Q: What surface of the target does this binder cover?

A: The binder, a nanobody, covers parts of two helices and their adjoining loops on an Lrp/AsnC family transcriptional regulator. Every structure and binding outcome here is a prediction, with no measurement behind it.

Q: The target sequence is: MDKVDELDLKIIRELQKDARKSYRDIASKVKVAEGTVYNRVSKLREIGAITGFILNIDYSKLGYDLTALIGLVVEGGHLPEIEEAIAREPNVSAVYDVTGEYDAIIVAKFKNRSDLNDFIKNLLAMDNVRRTYTMIVLNILKEEHGVII

The starting nanobody is: EVQLLESGGGLVQPGGSLRLSCAASGFTFRYFPMSWVRQAPGKGPEWVSGIYALSGSTYYADSVQGRFTISRDNSKNTLYLQMNSLRAEDTAVYYCARDNGGHIYEEGANLGSDSRGQGTLVTVSS

The two are predicted to dock like this:
Amino acid sequence: MDKVDELDLKIIRELQKDARKSYRDIASKVKVAEGTVYNRVSKLREIGAITGFILNIDYSKLGYDLTALIGLVVEGGHLPEIEEAIAREPNVSAVYDVTGEYDAIIVAKFKNRSDLNDFIKNLLAMDNVRRTYTMIVLNILKEEHGVII
Amino acid sequence: EVQLLESGGGLVQPGGSLRLSCAASGFTFRYFPMSWVRQAPGKGPEWVSGIYALSGSTYYADSVQGRFTISRDNSKNTLYLQMNSLRAEDTAVYYCARDNGGHIYEEGANLGSDSRGQGTLVTVSS
């Protein structure tokens, strides 16, 4: 079955440090043949443990000066179509279907308040969206895609 | 069931204009990004333009930038493509597509969107 073992974890950790690291360099570090690293990475991609590679970007350098956490309250429970529509927007980095007072939590970035305002208006115009709760992020102390494993 | 019906194609001379329409039904149109994809005879599909649902942001292939305008009317469930300054190389079958929210700039990925229509033929010829 598609189990991730300790060697797989070591390989993932090396790629978390630098995803451009060559398989030769990884193999040297984890003390296996280069072909073994290739086969393990191929397995990890096939089973979906590794889903892709992305850039870490400081979006403030690209003019995205606003980050917002948006709580969404949907009448009659959550609607998968609403969450899918929001998840498809280019400025949305995360959509979480959550327990508690909110049905979803949205993380999104904006260049200015006008864009944020328009986005909120569009959310409120969606069927069954009852309320939004917008929390403007004052300072980002840490924002990373991964965790240390 | 998602249904997309393109119209507005036809024969036009170089430098002319056409406006394509796409009638959408079977889904909540205003929630989905939409795009236009074209396929010229004997060639693979080419992404032309896209429009996001909530932001309304529009994007264009370099080959049509400045000449084509994508728009949508959510009250009529209709997607549009205004094509100006048409050239012979714009001759193709044009398809309306519902986007899955990924990168709308990629060839296969745009045709890998959830659904597309049957297409409308645009011929640009003297």
């Amino acid at each position: 079955m598609d189990k991730v073992d300790e060697l797989d974890l070591k390989i993932i950790r090396e790629l978390q440090k630098d995803a451009r690291k060559s398989y030769r360099d990884i193999a040297s570090k984890v003390k296996v043949a280069e072909g073994t690293v290739y086969n393990r990475v191929s397995k990890l991609r096939e089973i979906g443990a590794i889903t892709g590679f992305i850039l870490n970007i400081d979006y403030s350098k690209l003019g995205y000066d606003l980050t917002a956490l948006i709580g969404l309250v949907v009448e009659g429970g959550h609607l998968p179509e609403i969450e899918e529509a929001i998840a498809r927007e280019p400025n949305v980095s995360a959509v979480y279907d959550v327990t508690g007072e909110y049905d979803a939590i949205i993380v999104a970035k904006f260049k200015n308040r006008s864009d944020l305002n328009d986005f909120i208006k569009n959310l409120l115009a969606m069927d069954n969206v009852r309320r939004t709760y917008t929390m403007i992020v004052l300072n980002i102390l840490k924002e990373e895609h991964g965790v240390i494993i | 069931e998602v249904q997309l019906l393109e119209s507005g194609g036809g024969l036009v001379q170089p430098g002319g204009s056409l406006r394509l329409s796409c009638a959408a039904s079977g889904f909540t149109f205003r929630y989905f990004p939409m795009s236009w994809v074209r396929q010229a005879p004997g060639k693979g599909p080419e992404w032309v333009s896209g429009i996001y649902a909530l932001s309304g942001s529009t994007y264009y292939a370099d080959s049509v930038q400045g000449r084509f305008t994508i728009s949508r009317d959510n009250s009529k469930n209709t997607l549009y493509l205004q094509m100006n300054s048409l050239r012979a190389e714009d001759t193709a079958v044009y398809y309306c597509a519902r986007d899955n929210g990924g990168h709308i700039y990629e060839e296969g990925a745009n045709l890998g969107s959830d659904s597309r229509g049957q297409g409308t033929l645009v011929t640009v010829s003297s």

How are candidates compared?

A: Each mutates the incumbent, the best nanobody so far, and is judged against it. Numbering runs sequentially along each chain rather than following an antibody scheme.

Q: In CDR1, Y31 rests against target E81, A85 and M126 and hydrogen-bonds to the target's D127 backbone. In CDR3, D114 grazes target R88. Does Y31V with D114H do anything to binding?

A: Yes, the pair is predicted to weaken it. No reliable pose emerges. Valine may be too short to replace the ring, though either mutation could be responsible.

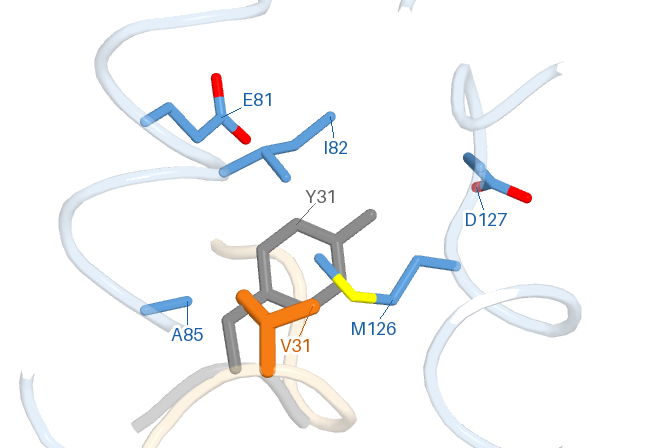
Y31V, with the old side chain gray, the new one orange, and target E81, I82, A85, M126 and D127 blue. Dashes in these pictures mark polar contacts in a single prediction; the description keeps to bonds found in a majority of the models.

Q: How would you describe the impact of Y31H, at that same tyrosine?

A: Negligible, by prediction, so Y31 stays. Histidine keeps the contacts with target A85 and M126 but loses E81 and D127, suggesting that ring packing matters more than the hydrogen bond.

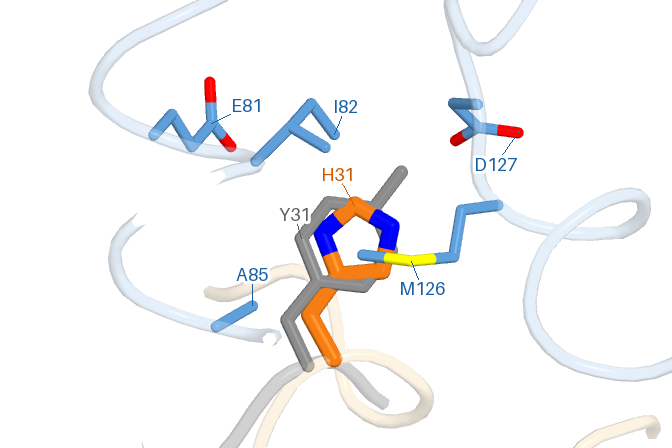
Y31H beside target E81, A85, M126 and D127.

Q: Binder P33 lies against target R88, and Y52 in CDR2 against target E89 and P90. Would P33W with Y52G bind better or worse?

A: Worse than the incumbent, as modelled, with no dependable pose. Tryptophan may crowd the arginine, while glycine removes a packing surface.

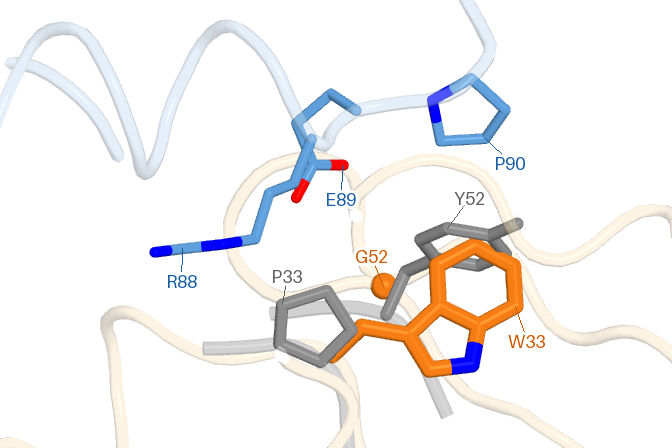
P33W and Y52G near target R88, E89 and P90.

Q: Binder L54 nestles among target I86, E89, F119, N122 and M126, its backbone hydrogen-bonding to E89 and N122. With L54D, is binding tightened or loosened?

A: Loosened, by the look of the prediction. The pose is uncertain, but burying a carboxylate in this largely hydrophobic pocket is probably costly.

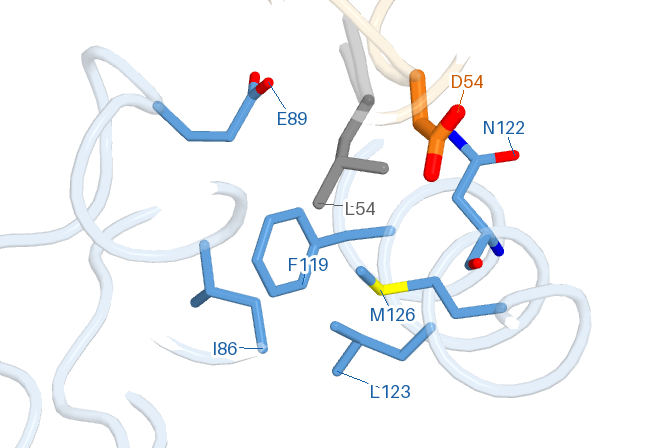
L54D laid onto the earlier pose, among target I86, E89, F119 and M126.

Q: G101 in CDR3 only brushes target R88. Does G101S raise, lower or preserve binding?

A: It raises predicted binding and is carried forward. Serine itself makes no lasting target contact. Elsewhere, binder R30 gains a hydrogen bond to the target's A125 backbone, and binder Y31 loses its bond to target D127 while its backbone gains one to target R88. Replacing flexible glycine may subtly reseat the loops.

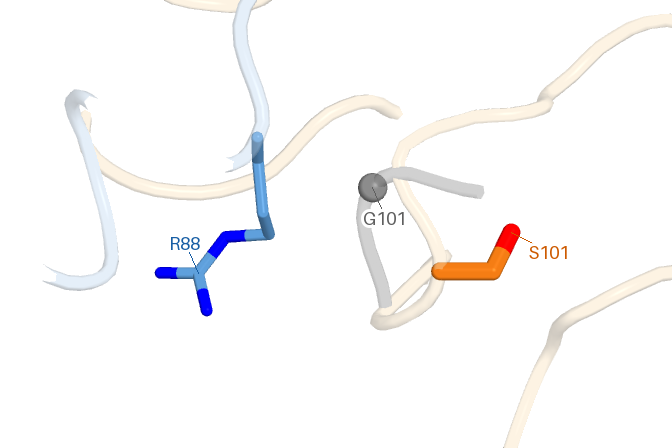
G101S beside target R88.

Q: Next to Y52, which covers target E89 and P90, the backbone of binder A53 hydrogen-bonds to E89. Is Y52N with A53L expected to keep, gain or lose binding?

A: It is expected to lose a great deal, and has no convincing pose. The missing ring, the added bulk at 53, or both may disrupt CDR2's fit.

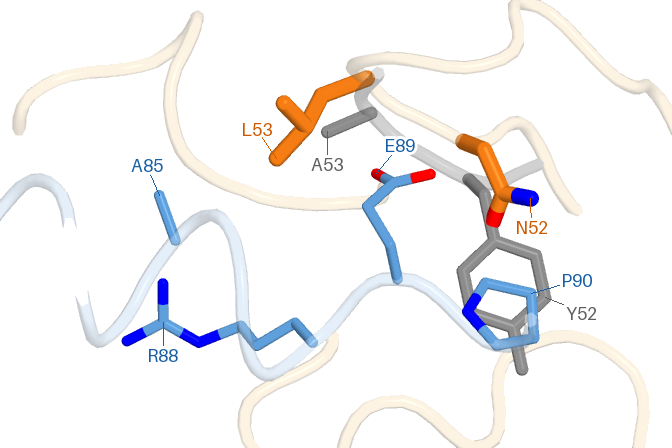
Y52N and A53L near target A85, R88, E89 and P90.

Q: Binder G102 skims target R88. Does G102P affect binding at all?

A: Not really; it is predicted to be neutral, so glycine stays. Proline only brushes target A87 and R88, which suggests a peripheral position that tolerates its rigidity.

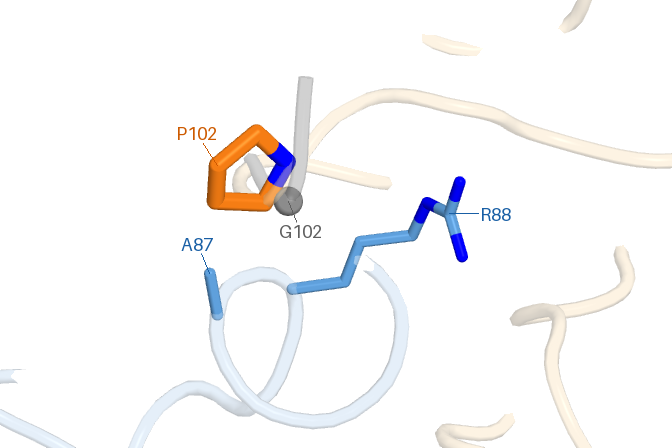
G102P beside target A87 and R88.

Q: What is the impact of Y52N alone, removing the ring from target E89 and P90?

A: Negative, the prediction says, with no settled pose. A small polar side chain probably cannot replace aromatic packing against proline. The loss is milder than with A53L included, implying that leucine adds its own harm.

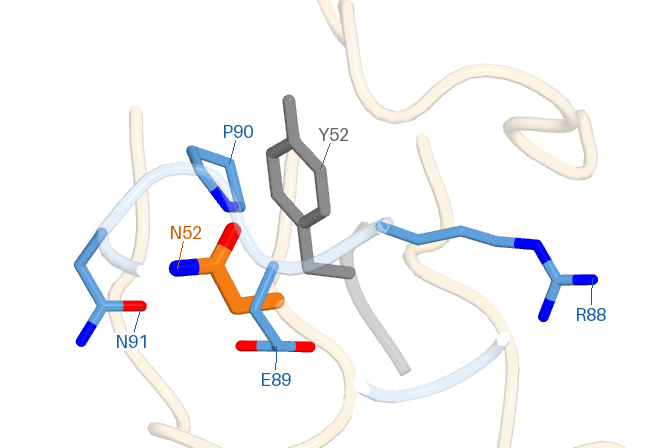
Y52N near target R88, E89, P90 and N91.

Q: Binder F32 presses against target R88, which G102 merely skims. Would F32I with G102N bind better or worse?

A: Worse, as computed. I32 scarcely reaches target R88, and N102 only grazes target A87 and R88. Aromatic faces suit arginine's flat, charged group, so the lost ring is a plausible cause, though it is not isolated.

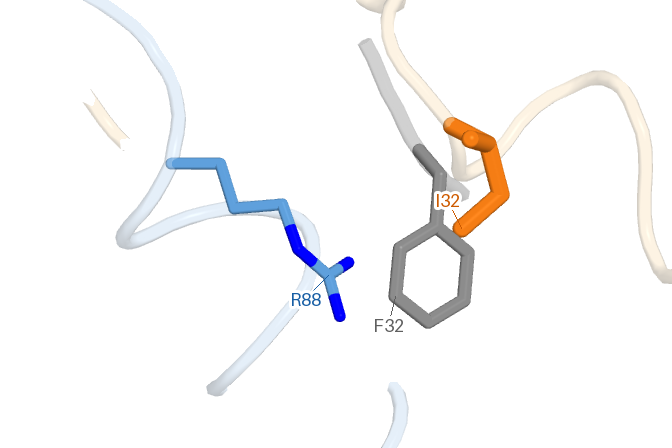
F32I beside target R88.

Q: Binder A53 and S55 both hydrogen-bond to target E89 through their backbones, and S55 adds a side-chain bond. Does A53K with S55K tighten or loosen binding?

A: It loosens predicted binding sharply, leaving no trustworthy pose. Lysines might seem to complement glutamate, but this site probably depends on small residues holding a close hydrogen-bond geometry.

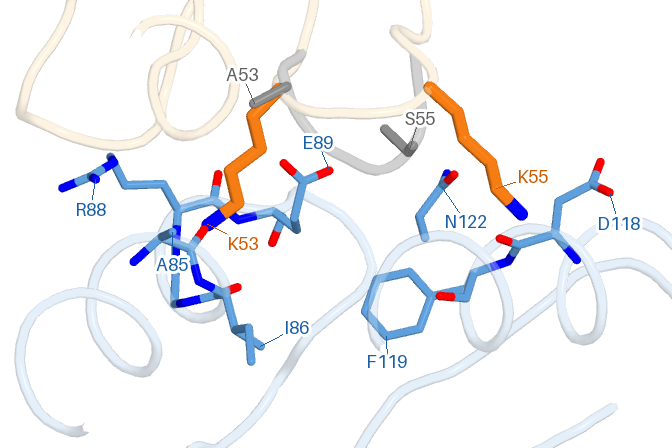
A53K and S55K laid onto the earlier pose, near target E89, D118, F119 and N122.

Q: In the incumbent, L54 contacts target I86, E89, F119 and M126. Does L54I raise, lower or preserve binding?

A: It raises modelled binding, making this candidate the incumbent. Isoleucine retains those contacts and the backbone bonds and also reaches target L123, while binder S55 now meets target F119. Its different branching seems to fill the pocket better.

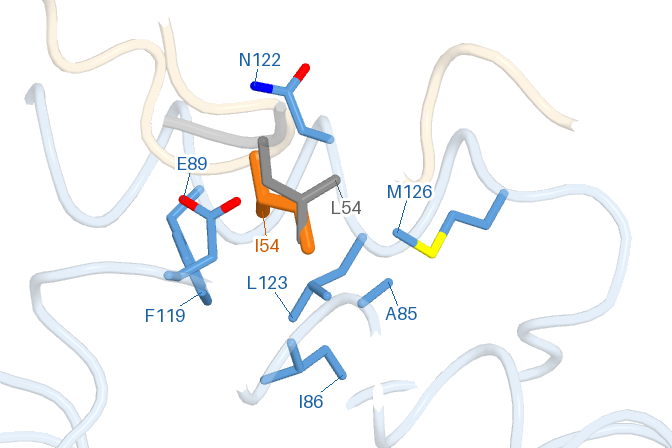
L54I among target I86, E89, F119, L123 and M126.

Q: Binder P33 sits against target R88. Should P33L keep, gain or lose binding?

A: It is expected to lose binding. Although larger, leucine holds no consistent target contact. Proline's compact ring may both meet the arginine and shape CDR1.

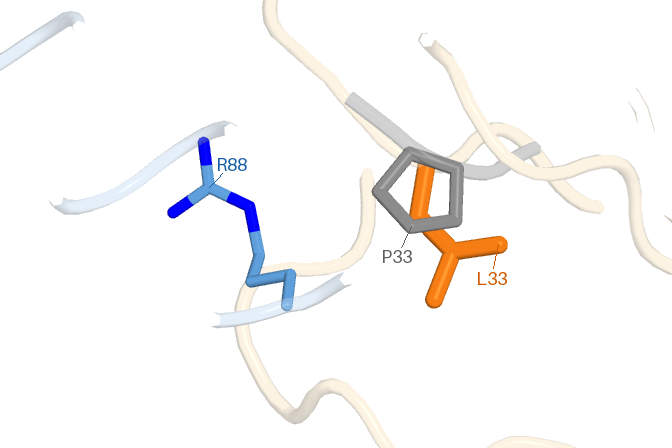
P33L beside target R88.

Q: Binder I54 fills the pocket around target I86 and F119, and N100 lightly touches target R88. Does I54Y with N100D change binding?

A: Yes, the pair is predicted to weaken it greatly. No clear pose results. Tyrosine may be too large for the pocket, but this candidate cannot separate the two mutations.

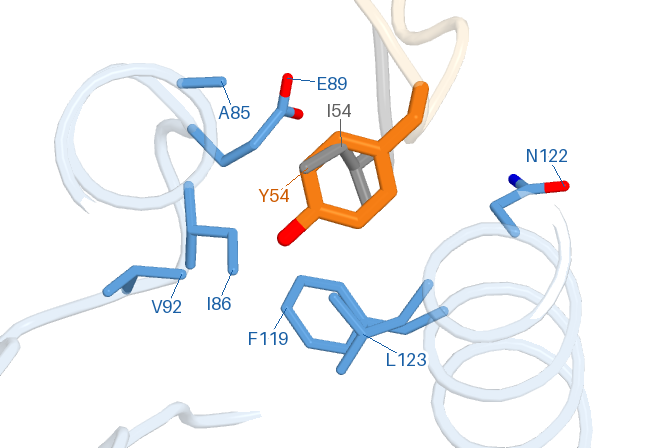
I54Y among target I86, E89, V92, F119 and L123.

Q: Binder A53 has its backbone bond to target E89, and Y59 just reaches target P90. How would you describe the impact of A53R with Y59F?

A: Strongly negative, as predicted. R53 keeps the backbone bond, and F59 has no stable contact. Binder R30 trades packing against target A125 for a salt bridge with target D127, while binder Y31 loses its bond to target R88 and binder S55 its contact with target F119. Bulk at 53 may shift the interface, as every candidate enlarging it fares badly, though always alongside another mutation.

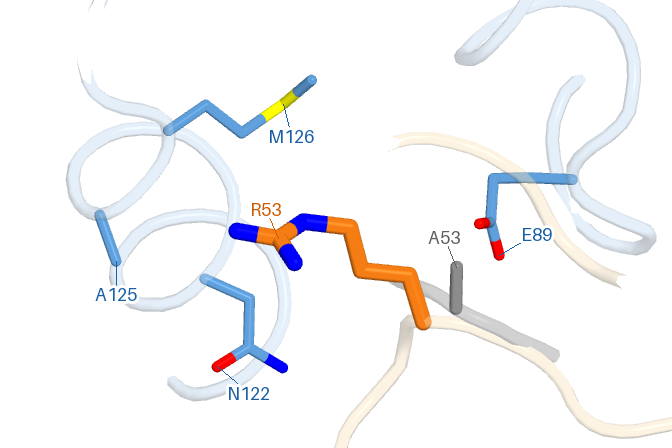
A53R near target E89, N122, A125 and M126.

Q: Would I54K, replacing the isoleucine against target I86, F119, L123 and M126, bind better or worse?

A: Far worse, according to the prediction, and without a reliable pose. Together with L54D, this suggests that the pocket resists charge of either sign.

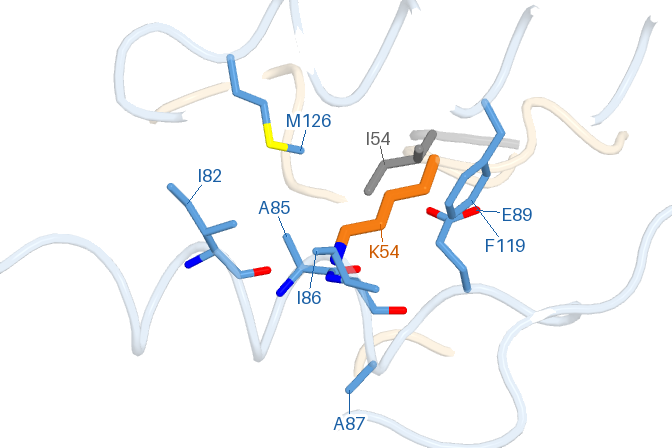
I54K laid onto the earlier pose, among target I86, E89, F119 and M126.

Q: The incumbent's D99 and N100 both only graze target R88. With D99H and N100D, is binding tightened or loosened?

A: Tightened, as modelled, and both are kept. H99 still only grazes target R88, but the D100 backbone now hydrogen-bonds to it, while binder R30 loses its packing against target A125. Moving the negative charge along one position may settle CDR3 against the arginine, though neither mutation earns the credit alone. N100D's presence here also makes I54Y the likelier cause of their earlier joint loss.

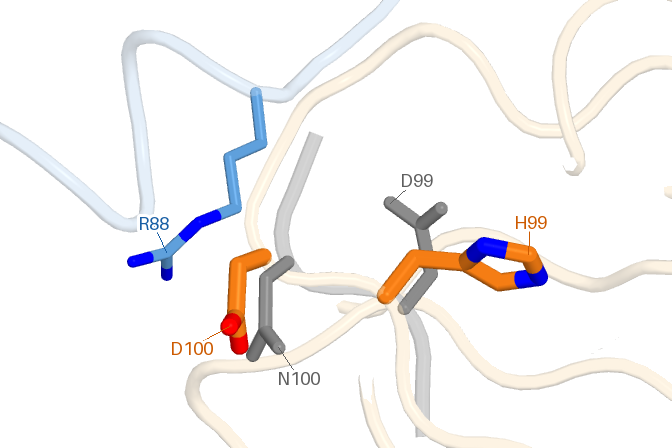
D99H and N100D beside target R88.

Q: Which candidate is best overall?

A: The one carrying L54I, D99H, N100D and G101S. It is predicted to bind far better than the starting nanobody, with a confidently modelled interface.

Its sequence is: EVQLLESGGGLVQPGGSLRLSCAASGFTFRYFPMSWVRQAPGKGPEWVSGIYAISGSTYYADSVQGRFTISRDNSKNTLYLQMNSLRAEDTAVYYCARHDSGHIYEEGANLGSDSRGQGTLVTVSS

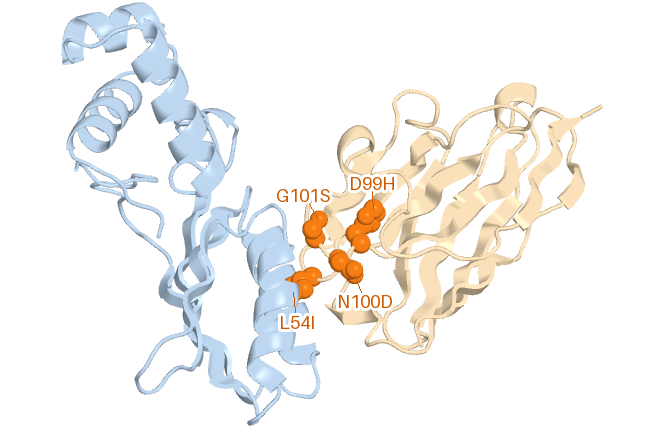
The final complex, with the target pale blue, the binder pale orange, and side chains that differ from the start as orange spheres.

Q: What does this target want from a binder?

A: The predictions favor an aliphatic side chain at binder position 54, isoleucine over leucine, in the pocket lined by target I86, F119, L123 and M126. Around it, they favor small residues at 53 and 55 that hydrogen-bond to target E89, and an aromatic ring at 52 against target P90. Binder position 31 appears to need a ring over target A85 and M126, with tyrosine or histidine serving.

Target R88 is best met by binder F32 and P33, plus backbone bonds from Y31 and D100. Nearby, the predictions prefer serine to glycine at binder 101, apparently for an indirect effect. They argue against charge at 54, against removing the ring at 52 or the proline at 33, and, less certainly because the mutations come paired, against losing the rings at 31 and 32 or adding bulk at 53 to 55.